Client: The target is an ArnR1-like winged helix-turn-helix domain-containing protein.

Target sequence: MVLVKHYRSRIRIYFEILETIRLEGRAPPTHILYRANLSHERLQRYLAELKQVGAIEELVEDGRRWYRLTAKGANLLAALRRVIEFMEALGLPC

Starting antibody Fv: VH: EVQLVESGGGLVQPGGSLRLSCAASGFTFSDFLYHWVRQSPGKGLEWVARILVRRSETRYADSVKGRFTISADTSKNTAYLQMNSLRAEDTAIYYCSRPDKKIGSTIAYWGQGTLVTVSS VL: DIQMTQSPILLSASVGDRVTITCRASQDDEIEVAWYQQRTNGSPRLLIYSSDKLQSGVPSRFSGSRSGTDFTLTISSLQPEDIADYYCQQNEDFPYTFGAGTKVEIK

Structure prediction before any mutation:
């Protein structure tokens, strides 16, 4: 039997970020960072990418940053979930 | 001052159980996630489990899944590791640890450790 | 699991020497590494996070670097208090994994 080693993909990282925001309605960077298991630099890069494609919005209230999903972000999250669930059902790394 | 203090280690027979505690002070307990990491002469440092306290979300190493349960009690500022069906290879010093908000998810603080010995 | 292959296992050097410890990750170009110091009967202490960033309160003689999947901890001028075991650790994906360690001693 060949043992399969699993490494987290970029698809999984995007999913974890969007899912954290969904679960909280809007999330500060630190909640996303901890749940997605990222460094600050990597988090900022992923957030910039997701913002650039219009999947998330940045809100600033009382000098603090928050993120929420757009409609496109909710659709992206649903698509990523289906891909991840399918990959896991097949025993494939994702 | 950030402090993590482990307790509950001891000598136990194979198949036995122990509950480890990690008492936290000097910070807001529910703001963080907590890890258990163990260290033995044969296997070195080995990550065991993690809890994200605010969401009660857990992760486990494959070697302990189904036998160990990580939990937290925010009223006591304490994380726990319930260890069941203990085996000789579970013998180790068990550390509680957490990240620092300023540096991200990297483990930054470690307790002093508590020794668990599983032996007939 | 991401494997961290650490070398050397034992490093003997004189006070004032530049010493270098290496970890190689088994795969993936997005891995970041932490470096820990553990003195005899002590707990691990964070030295370097995110591969090359110095933790607050750690002497500036410690530094970290990355080249591809090779990660390096350097002590620019070894001091007697640097006698310890040193470990690299990846925290990209679960399970977190550690190198086997390097014992640094004064010859």
């Amino acid at each position: 039997m060949v043992l399969v080693k699993h490494y987290r993909s970029r698809i999984r990282i995007y999913f974890e970020i969007l899912e954290t925001i969904r679960l909280e309605g809007r999330a500060p960077p630190t909640h996303i960072l901890y749940r997605a298991n990222l460094s600050h630099e990597r988090l900022q890069r992923y957030l910039a990418e997701l913002k650039q494609v219009g999947a998330i919005e940045e809100l600033v209230e009382d000098g603090r940053r928050w993120y929420r999903l757009t409609a496109k972000g909710a659709n992206l999250l649903a698509a990523l979930r289906r891909v991840i669930e399918f990959m896991e059902a097949l025993g494939l790394p994702c | 001052e950030v402090q993590l203090v482990e307790s509950g280690g001891g000598l136990v027979q194979p198949g036995g159980s122990l509950r480890l505690s990690c008492a936290a002070s000097g910070f807001t307990f529910s703001d963080f996630l907590y890890h258990w990491v163990r260290q033995s002469p044969g296997k070195g440092l080995e990550w065991v489990a993690r809890i994200l306290v605010r969401r009660s979300e857990t992760r486990y190493a494959d070697s302990v899944k189904g036998r160990f349960t990580i939990s937290a009690d925010t009223s006591k500022n304490t994380a726990y590791l319930q260890m069941n069906s203990l085996r000789a290879e579970d013998t180790a010093i068990y550390y509680c640890s957490r990240p620092d908000k300023k540096i991200g998810s990297t483990i930054a603080y470690w307790g002093q450790g508590t020794l668990v010995t599983v032996s007939s | 699991d991401i494997q961290m292959t650490q070398s050397p296992i034992l490093l003997s050097a004189s006070v004032g020497d530049r010493v270098t410890i290496t970890c190689r990750a088994s795969q993936d170009d997005e891995i970041e590494v932490a470096w820990y110091q553990q003195r005899t009967n002590g707990s691990p202490r964070l030295l370097i996070y995110s591969s090359d960033k110095l933790q607050s309160g750690v002497p500036s003689r410690f530094s970290g670097s990355r080249s591809g999947t090779d990660f390096t901890l350097t002590i620019s001028s070894l001091q007697p208090e640097d006698i310890a075991d040193y470990y690299c650790q990846q925290n990209e994906d679960f399970p977190y994994t550690f190198g086997a360690g390097t014992k640094v001693e004064i010859k």

Consultant: All structures and binding outcomes here are predictions drawn from modelled interfaces, not measurements.

Client: Numbering each chain sequentially, with H: for heavy, L: for light and no prefix for the target, what does H:L33I do?

Consultant: H:L33, in CDR-H1, rests against the target's Y34. The mutation is predicted to be neutral, so the starting design remains the template. Isoleucine only grazes Y34, and L:I2 loses its contact with Y7. A hydrophobic side chain of the same size seems an adequate substitute.

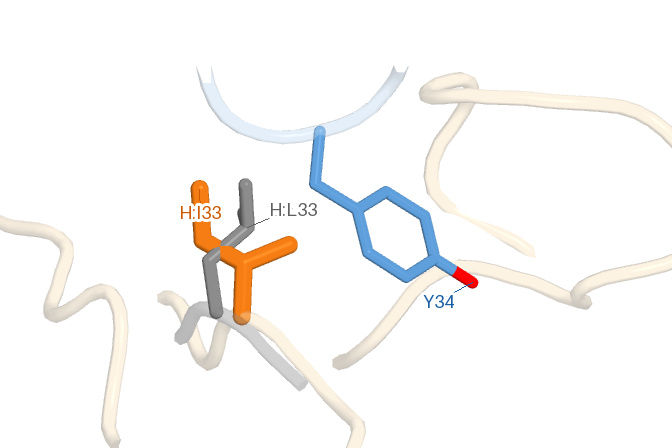
H:L33I beside Y34, with the old side chain in gray, the new one in orange and the target in blue. The close-ups each come from a single predicted structure, whose polar contacts are dashed; the discussion ignores those that don't recur across predictions.

Client: What about H:I103V, in CDR-H3?

Consultant: H:I103 makes only glancing contact with the target's H40. The variant ranks higher and becomes the template. Valine, a carbon smaller, is just as loosely associated with H40, so the contacts don't explain the gain.

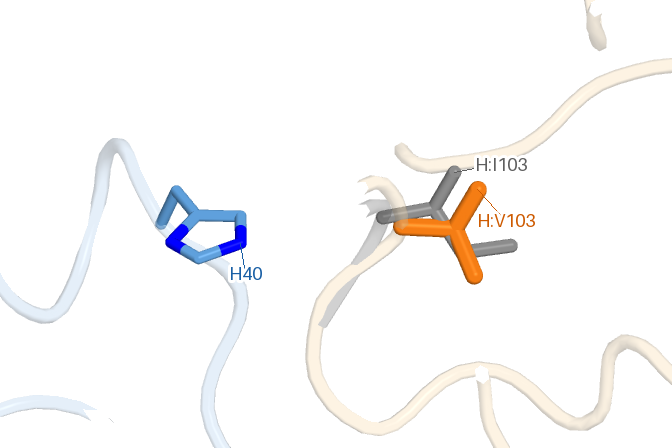
H:I103V near the target's H40.

Client: How does H:E57I + L:N91R fare?

Consultant: H:E57, in CDR-H2, lies along R35 and forms a salt bridge with it, while the backbone of L:N91, in CDR-L3, hydrogen-bonds to N37. Predicted affinity decreases sharply, and the template stays. Isoleucine still touches R35 but cannot pair with its charge. The arginine adds a bond to the N37 backbone but sits near the positive R42, and L:E92 and L:F94 lose contacts with N37. Either charge change could be responsible.

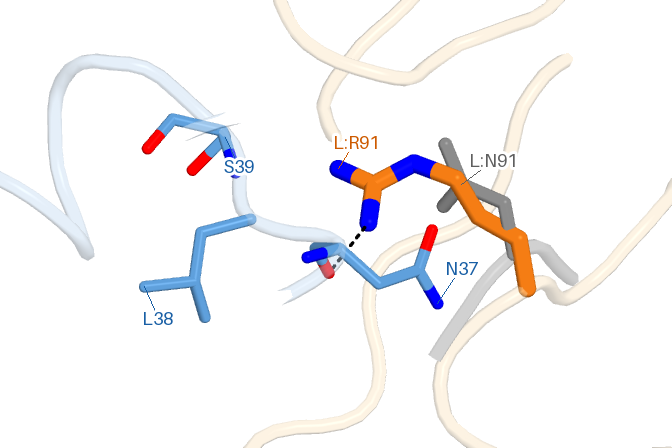
L:N91R with the target's N37, L38 and S39.

Client: And an aromatic ring in CDR-H1, with H:L33Y?

Consultant: This replaces the leucine lying against Y34. The variant is a much poorer predicted binder. Tyrosine still meets Y34, and L:D93 gains a contact with Y7, so no lost interaction accounts for the drop. The larger, more polar ring may simply fit this spot badly.

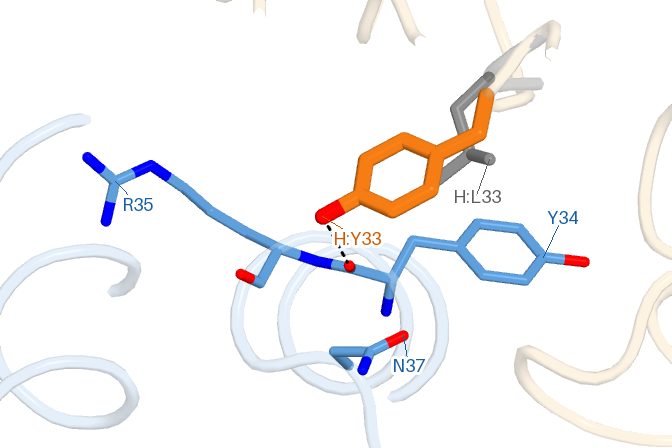
H:L33Y with the target's Y34, R35 and N37.

Client: What happens with H:E57R alone?

Consultant: It reverses the charge of the glutamate paired with R35, and is predicted to impair binding severely. Arginine stays against R35, putting two positive charges together, and the salt bridge from H:R54 to E24 also disappears, although H:L52 gains contact with Y34. The likely cause is an attraction turned into a repulsion.

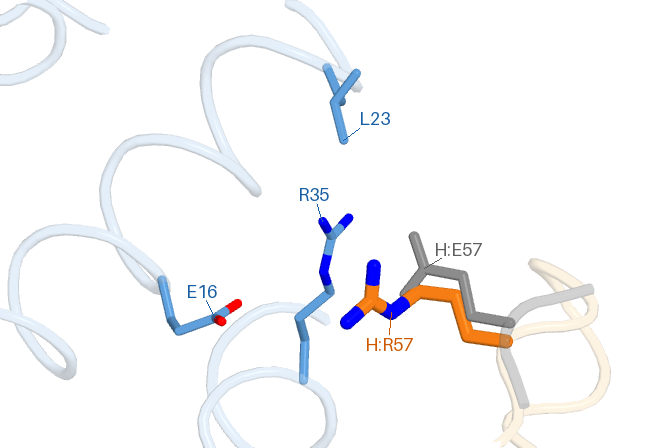
H:E57R with the target's E16, L23 and R35.

Client: What of H:F32W + H:R55N?

Consultant: H:F32 leans on Y34, and H:R55 touches L23 while sitting near the like-charged R35. The pair ranks far lower than the template. Tryptophan keeps the Y34 contact, and asparagine trades L23 for a hydrogen bond to E24. Meanwhile H:L52 shifts from R35 to Y34, and H:R59 now lies near R35. Disturbed packing around R35 may be the cost, but neither mutation can be singled out.

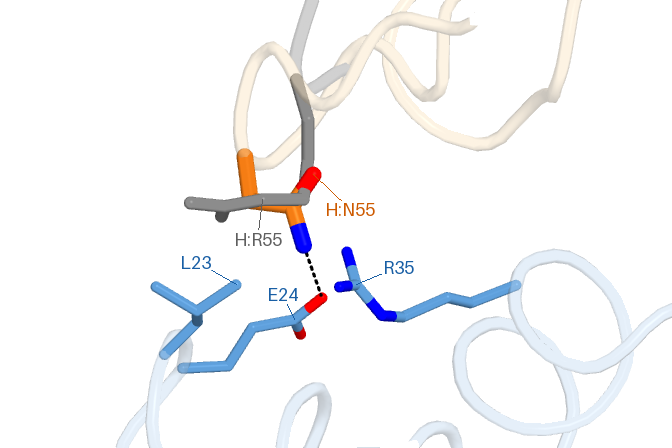
H:R55N with the target's L23, E24 and R35.

Client: In CDR-L3, what does L:D93F do?

Consultant: L:D93 sits against R8 and hydrogen-bonds to its backbone. The mutation is predicted to be deleterious. Phenylalanine spreads across H6, Y7 and R8 but cannot make that bond. The backbone bond from L:E92 to R8 and the salt bridge from L:E30 to R10 vanish too. The added surface apparently doesn't repay these polar losses.

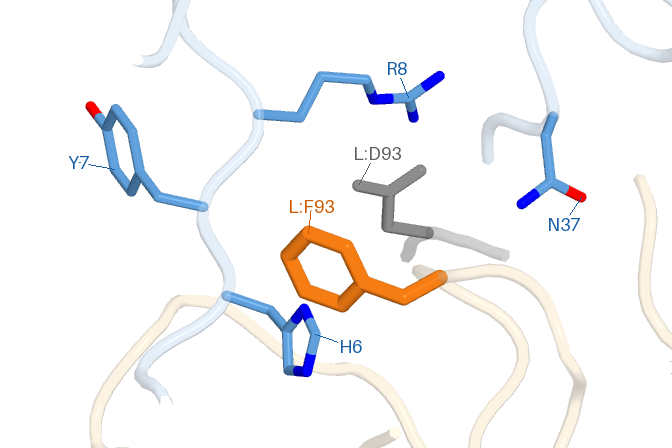
L:D93F with the target's H6, Y7, R8 and N37.

Client: How about H:L33A?

Consultant: This trims the leucine on Y34 to a methyl group, and predicted affinity decreases. Alanine hardly reaches Y34. H:R50 and H:L52 pick up contacts with that tyrosine, but hydrogen bonds are lost from H:R54 to the target's H31 and from H:S105 to the backbone of the target's L33. Alanine probably covers too little of the ring.

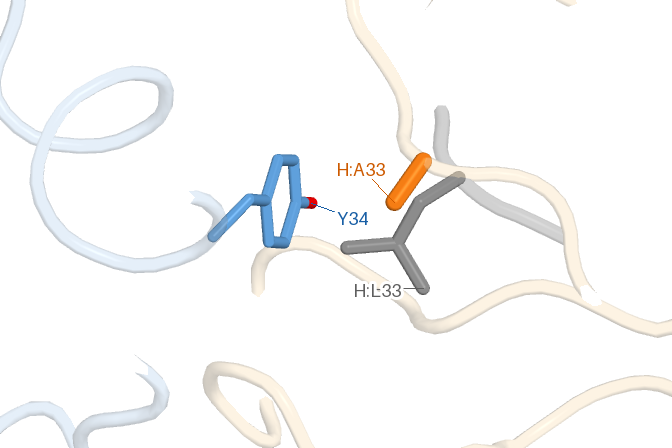
H:L33A beside the target's Y34.

Client: And H:D31L + H:E57W?

Consultant: H:D31 only skims Y34, whereas H:E57 holds the salt bridge to R35. This variant is a far poorer predicted binder. Leucine remains peripheral, and tryptophan lies across T20, L23, E24 and R35. H:R50 gains bonds to the target backbone, but the R35 salt bridge goes, as do the contacts of H:F32 with Y34, H:L52 with R35 and H:R54 with E24. The mutations aren't separated, though every variant lacking H:E57 so far falls steeply, which suggests its charge matters.

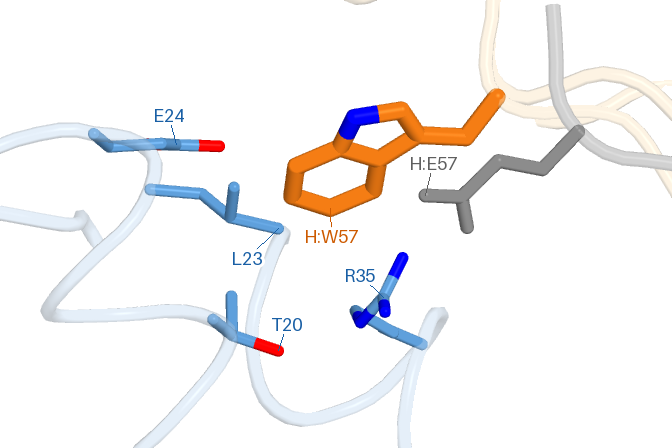
H:E57W with the target's T20, L23, E24 and R35.

Client: What is predicted for H:L52F?

Consultant: H:L52, in CDR-H2, nestles against R35. The mutation is predicted to be strongly deleterious. Phenylalanine contacts the target's H31 instead, H:R54 loses its hydrogen bond to that histidine, and L:F94 comes off N37. The ring may be too bulky for the leucine's place beside R35.

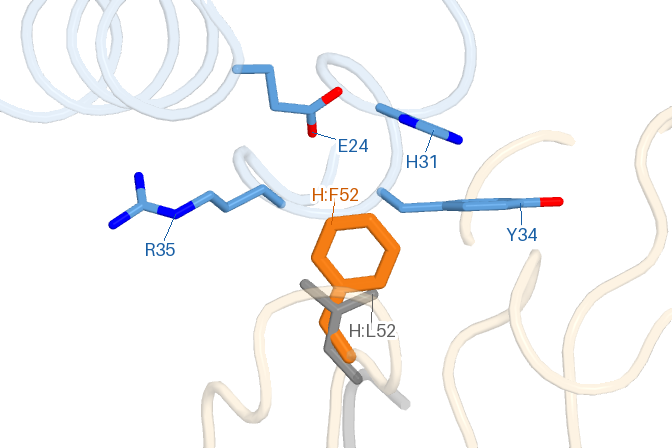
H:L52F with the target's E24, H31, Y34 and R35.

Client: What about L:I31A, in CDR-L1?

Consultant: L:I31 has no consistent contact with the target. Predicted affinity increases, and the mutation joins H:I103V in the template. Alanine now touches Y7, while L:E92 gains contact with Y7 and R8 and a hydrogen bond to the R8 backbone. The smaller side chain plausibly lets this target loop settle closer to the light chain.

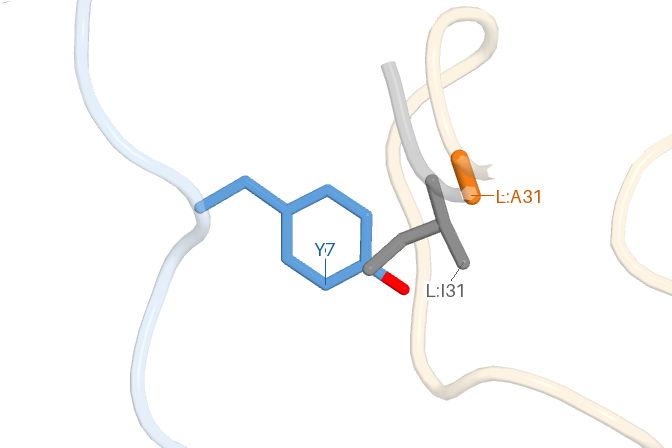
L:I31A beside the target's Y7.

Client: How does H:D100R + L:Y96H compare?

Consultant: H:D100 is at the fringe of Y34, and L:Y96 both presses on N37 and hydrogen-bonds to it. The variant ranks far lower and is set aside. The complex has no reliable modelled arrangement, so new contacts can't be described. Losing the tyrosine at N37 could matter, as could adding positive charge near an arginine-rich surface, but both are conjecture.

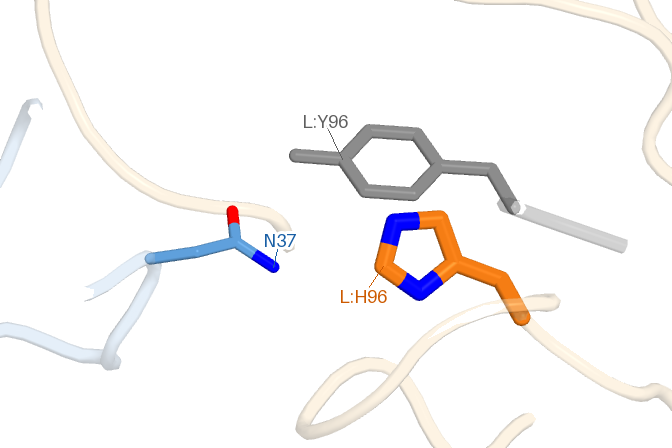
L:Y96H with the target's N37.

Client: And H:L33P + H:D100S?

Consultant: Both original residues are near Y34, the leucine in firm contact and the aspartate only marginally. The pair is predicted to improve binding, and both mutations enter the template. Proline sits against Y34, serine stays marginal, and H:L52 now reaches Y34 as well. H:R55 no longer lies close to the like-charged R35, though H:R54 loses its salt bridge to E24 and L:D93 its packing against K5. Proline's compact ring may cover Y34 better than alanine without tyrosine's bulk, but the gain could equally come from the serine.

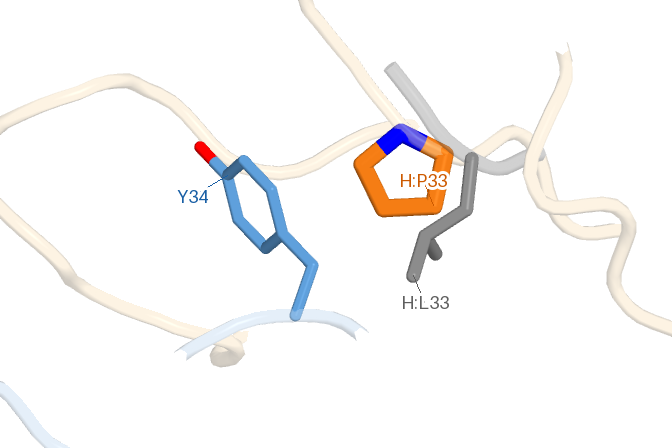
H:L33P beside the target's Y34.

Client: What does L:E92D do?

Consultant: L:E92 forms salt bridges with R8 and R42, touches Y7 and R8, and bonds through its backbone to R8 and N37. Predicted affinity is essentially unchanged, so the template keeps glutamate. Aspartate retains both salt bridges. Backbone bonds to N37 from this position and L:N91 are lost, while other light-chain contacts form with K5 and Y7, perhaps balancing them.

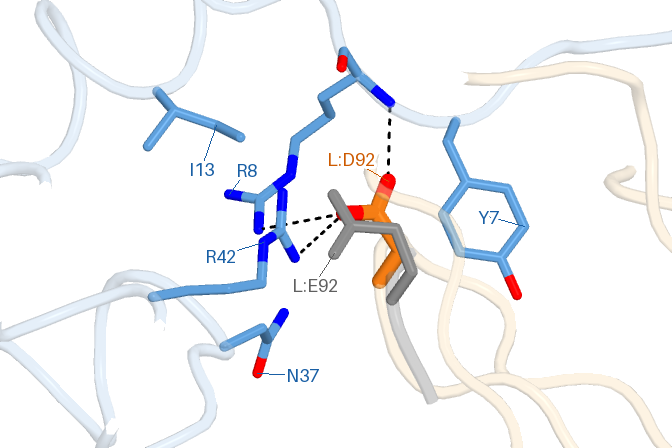
L:E92D with the target's Y7, R8, I13, N37 and R42.

Client: And L:E92I at the same position?

Consultant: This removes the acid that pairs with R8 and R42. The variant ranks about level with the template, which again stays. Isoleucine forms neither salt bridge but keeps the Y7 contact and the backbone bonds to R8 and N37, and L:D93 gains a bond to the R8 backbone. These particular salt bridges thus seem to add little net benefit.

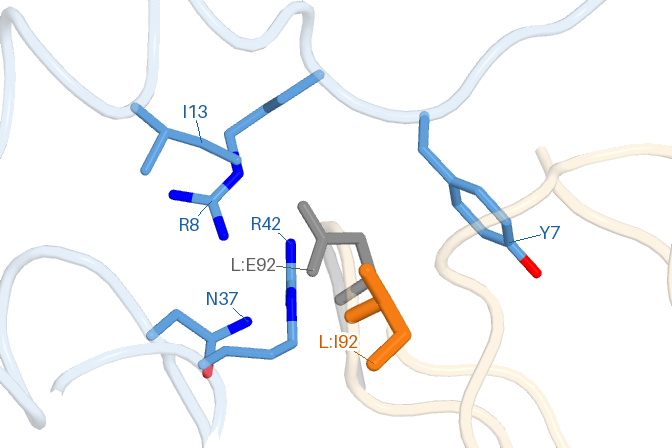
L:E92I with the target's Y7, R8, I13, N37 and R42.

Client: How does H:L52Q fare?

Consultant: In the current template, H:L52 lies against both Y34 and R35. The mutation is predicted to impair binding and isn't kept. Glutamine preserves both contacts, and both it and H:R50 gain hydrogen bonds to the Y34 backbone. The contacts alone don't explain the decline; burying a polar amide may cost more than those bonds return.

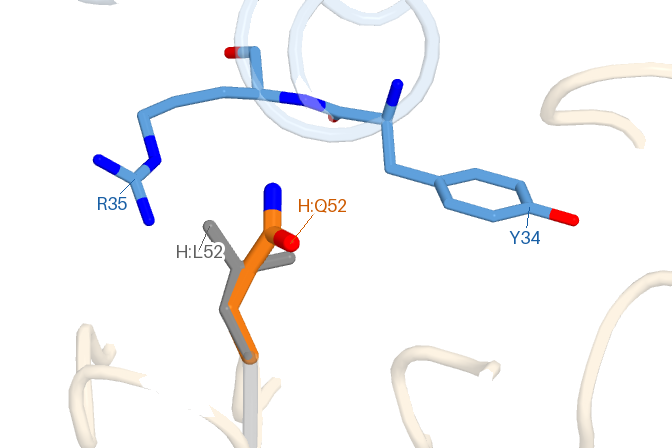
H:L52Q with the target's Y34 and R35.

Client: Which design comes out best overall?

Consultant: The template carrying H:L33P + H:D100S + H:I103V + L:I31A. It is a far better predicted binder than the starting design, and its interface is modelled with confidence.

Final design: VH: EVQLVESGGGLVQPGGSLRLSCAASGFTFSDFPYHWVRQSPGKGLEWVARILVRRSETRYADSVKGRFTISADTSKNTAYLQMNSLRAEDTAIYYCSRPSKKVGSTIAYWGQGTLVTVSS VL: DIQMTQSPILLSASVGDRVTITCRASQDDEAEVAWYQQRTNGSPRLLIYSSDKLQSGVPSRFSGSRSGTDFTLTISSLQPEDIADYYCQQNEDFPYTFGAGTKVEIK

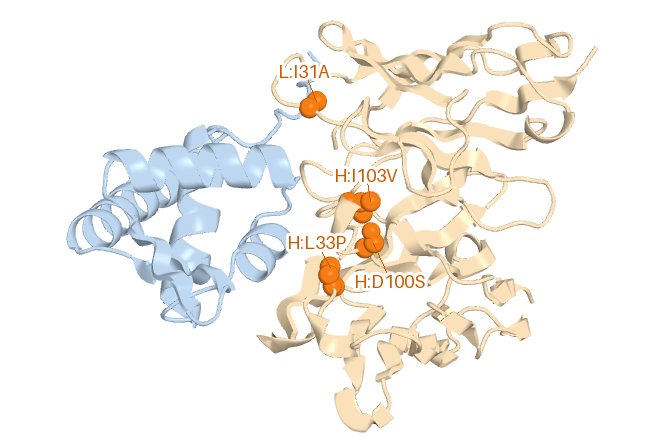
The whole final complex, with the target in pale blue, the binder in pale orange and side chains that differ from the start as orange spheres.

Client: So what does this target want from a binder?

Consultant: The predictions favor a close fit around the helical residues Y34 and R35. That means glutamate at H:57 to pair with R35, and leucine at H:52, where both an aromatic ring and an amide rank lower. At H:33 they favor a moderately sized nonpolar residue: leucine, isoleucine or proline, the last seen only alongside serine at H:100. Valine is preferred to isoleucine at H:103, for unclear reasons.

Along the target's Y7 and R8 loop, they favor a small residue at L:31 and aspartate over phenylalanine at L:93, while L:92 accepts either acid or isoleucine.

The modelled interface also uses L:Y96, L:N91 and H:S105 around N37, L:E30 against R10, R42 and R45, L:K53 against E41, and H:R54 against the target's H31. None of these is mutated alone, so their individual worth is uncertain.

The predictions argue against adding positive charge near R35, and possibly near R42, and against putting bulky aromatics in place of aliphatic or acidic contact residues, even when they touch more of the target.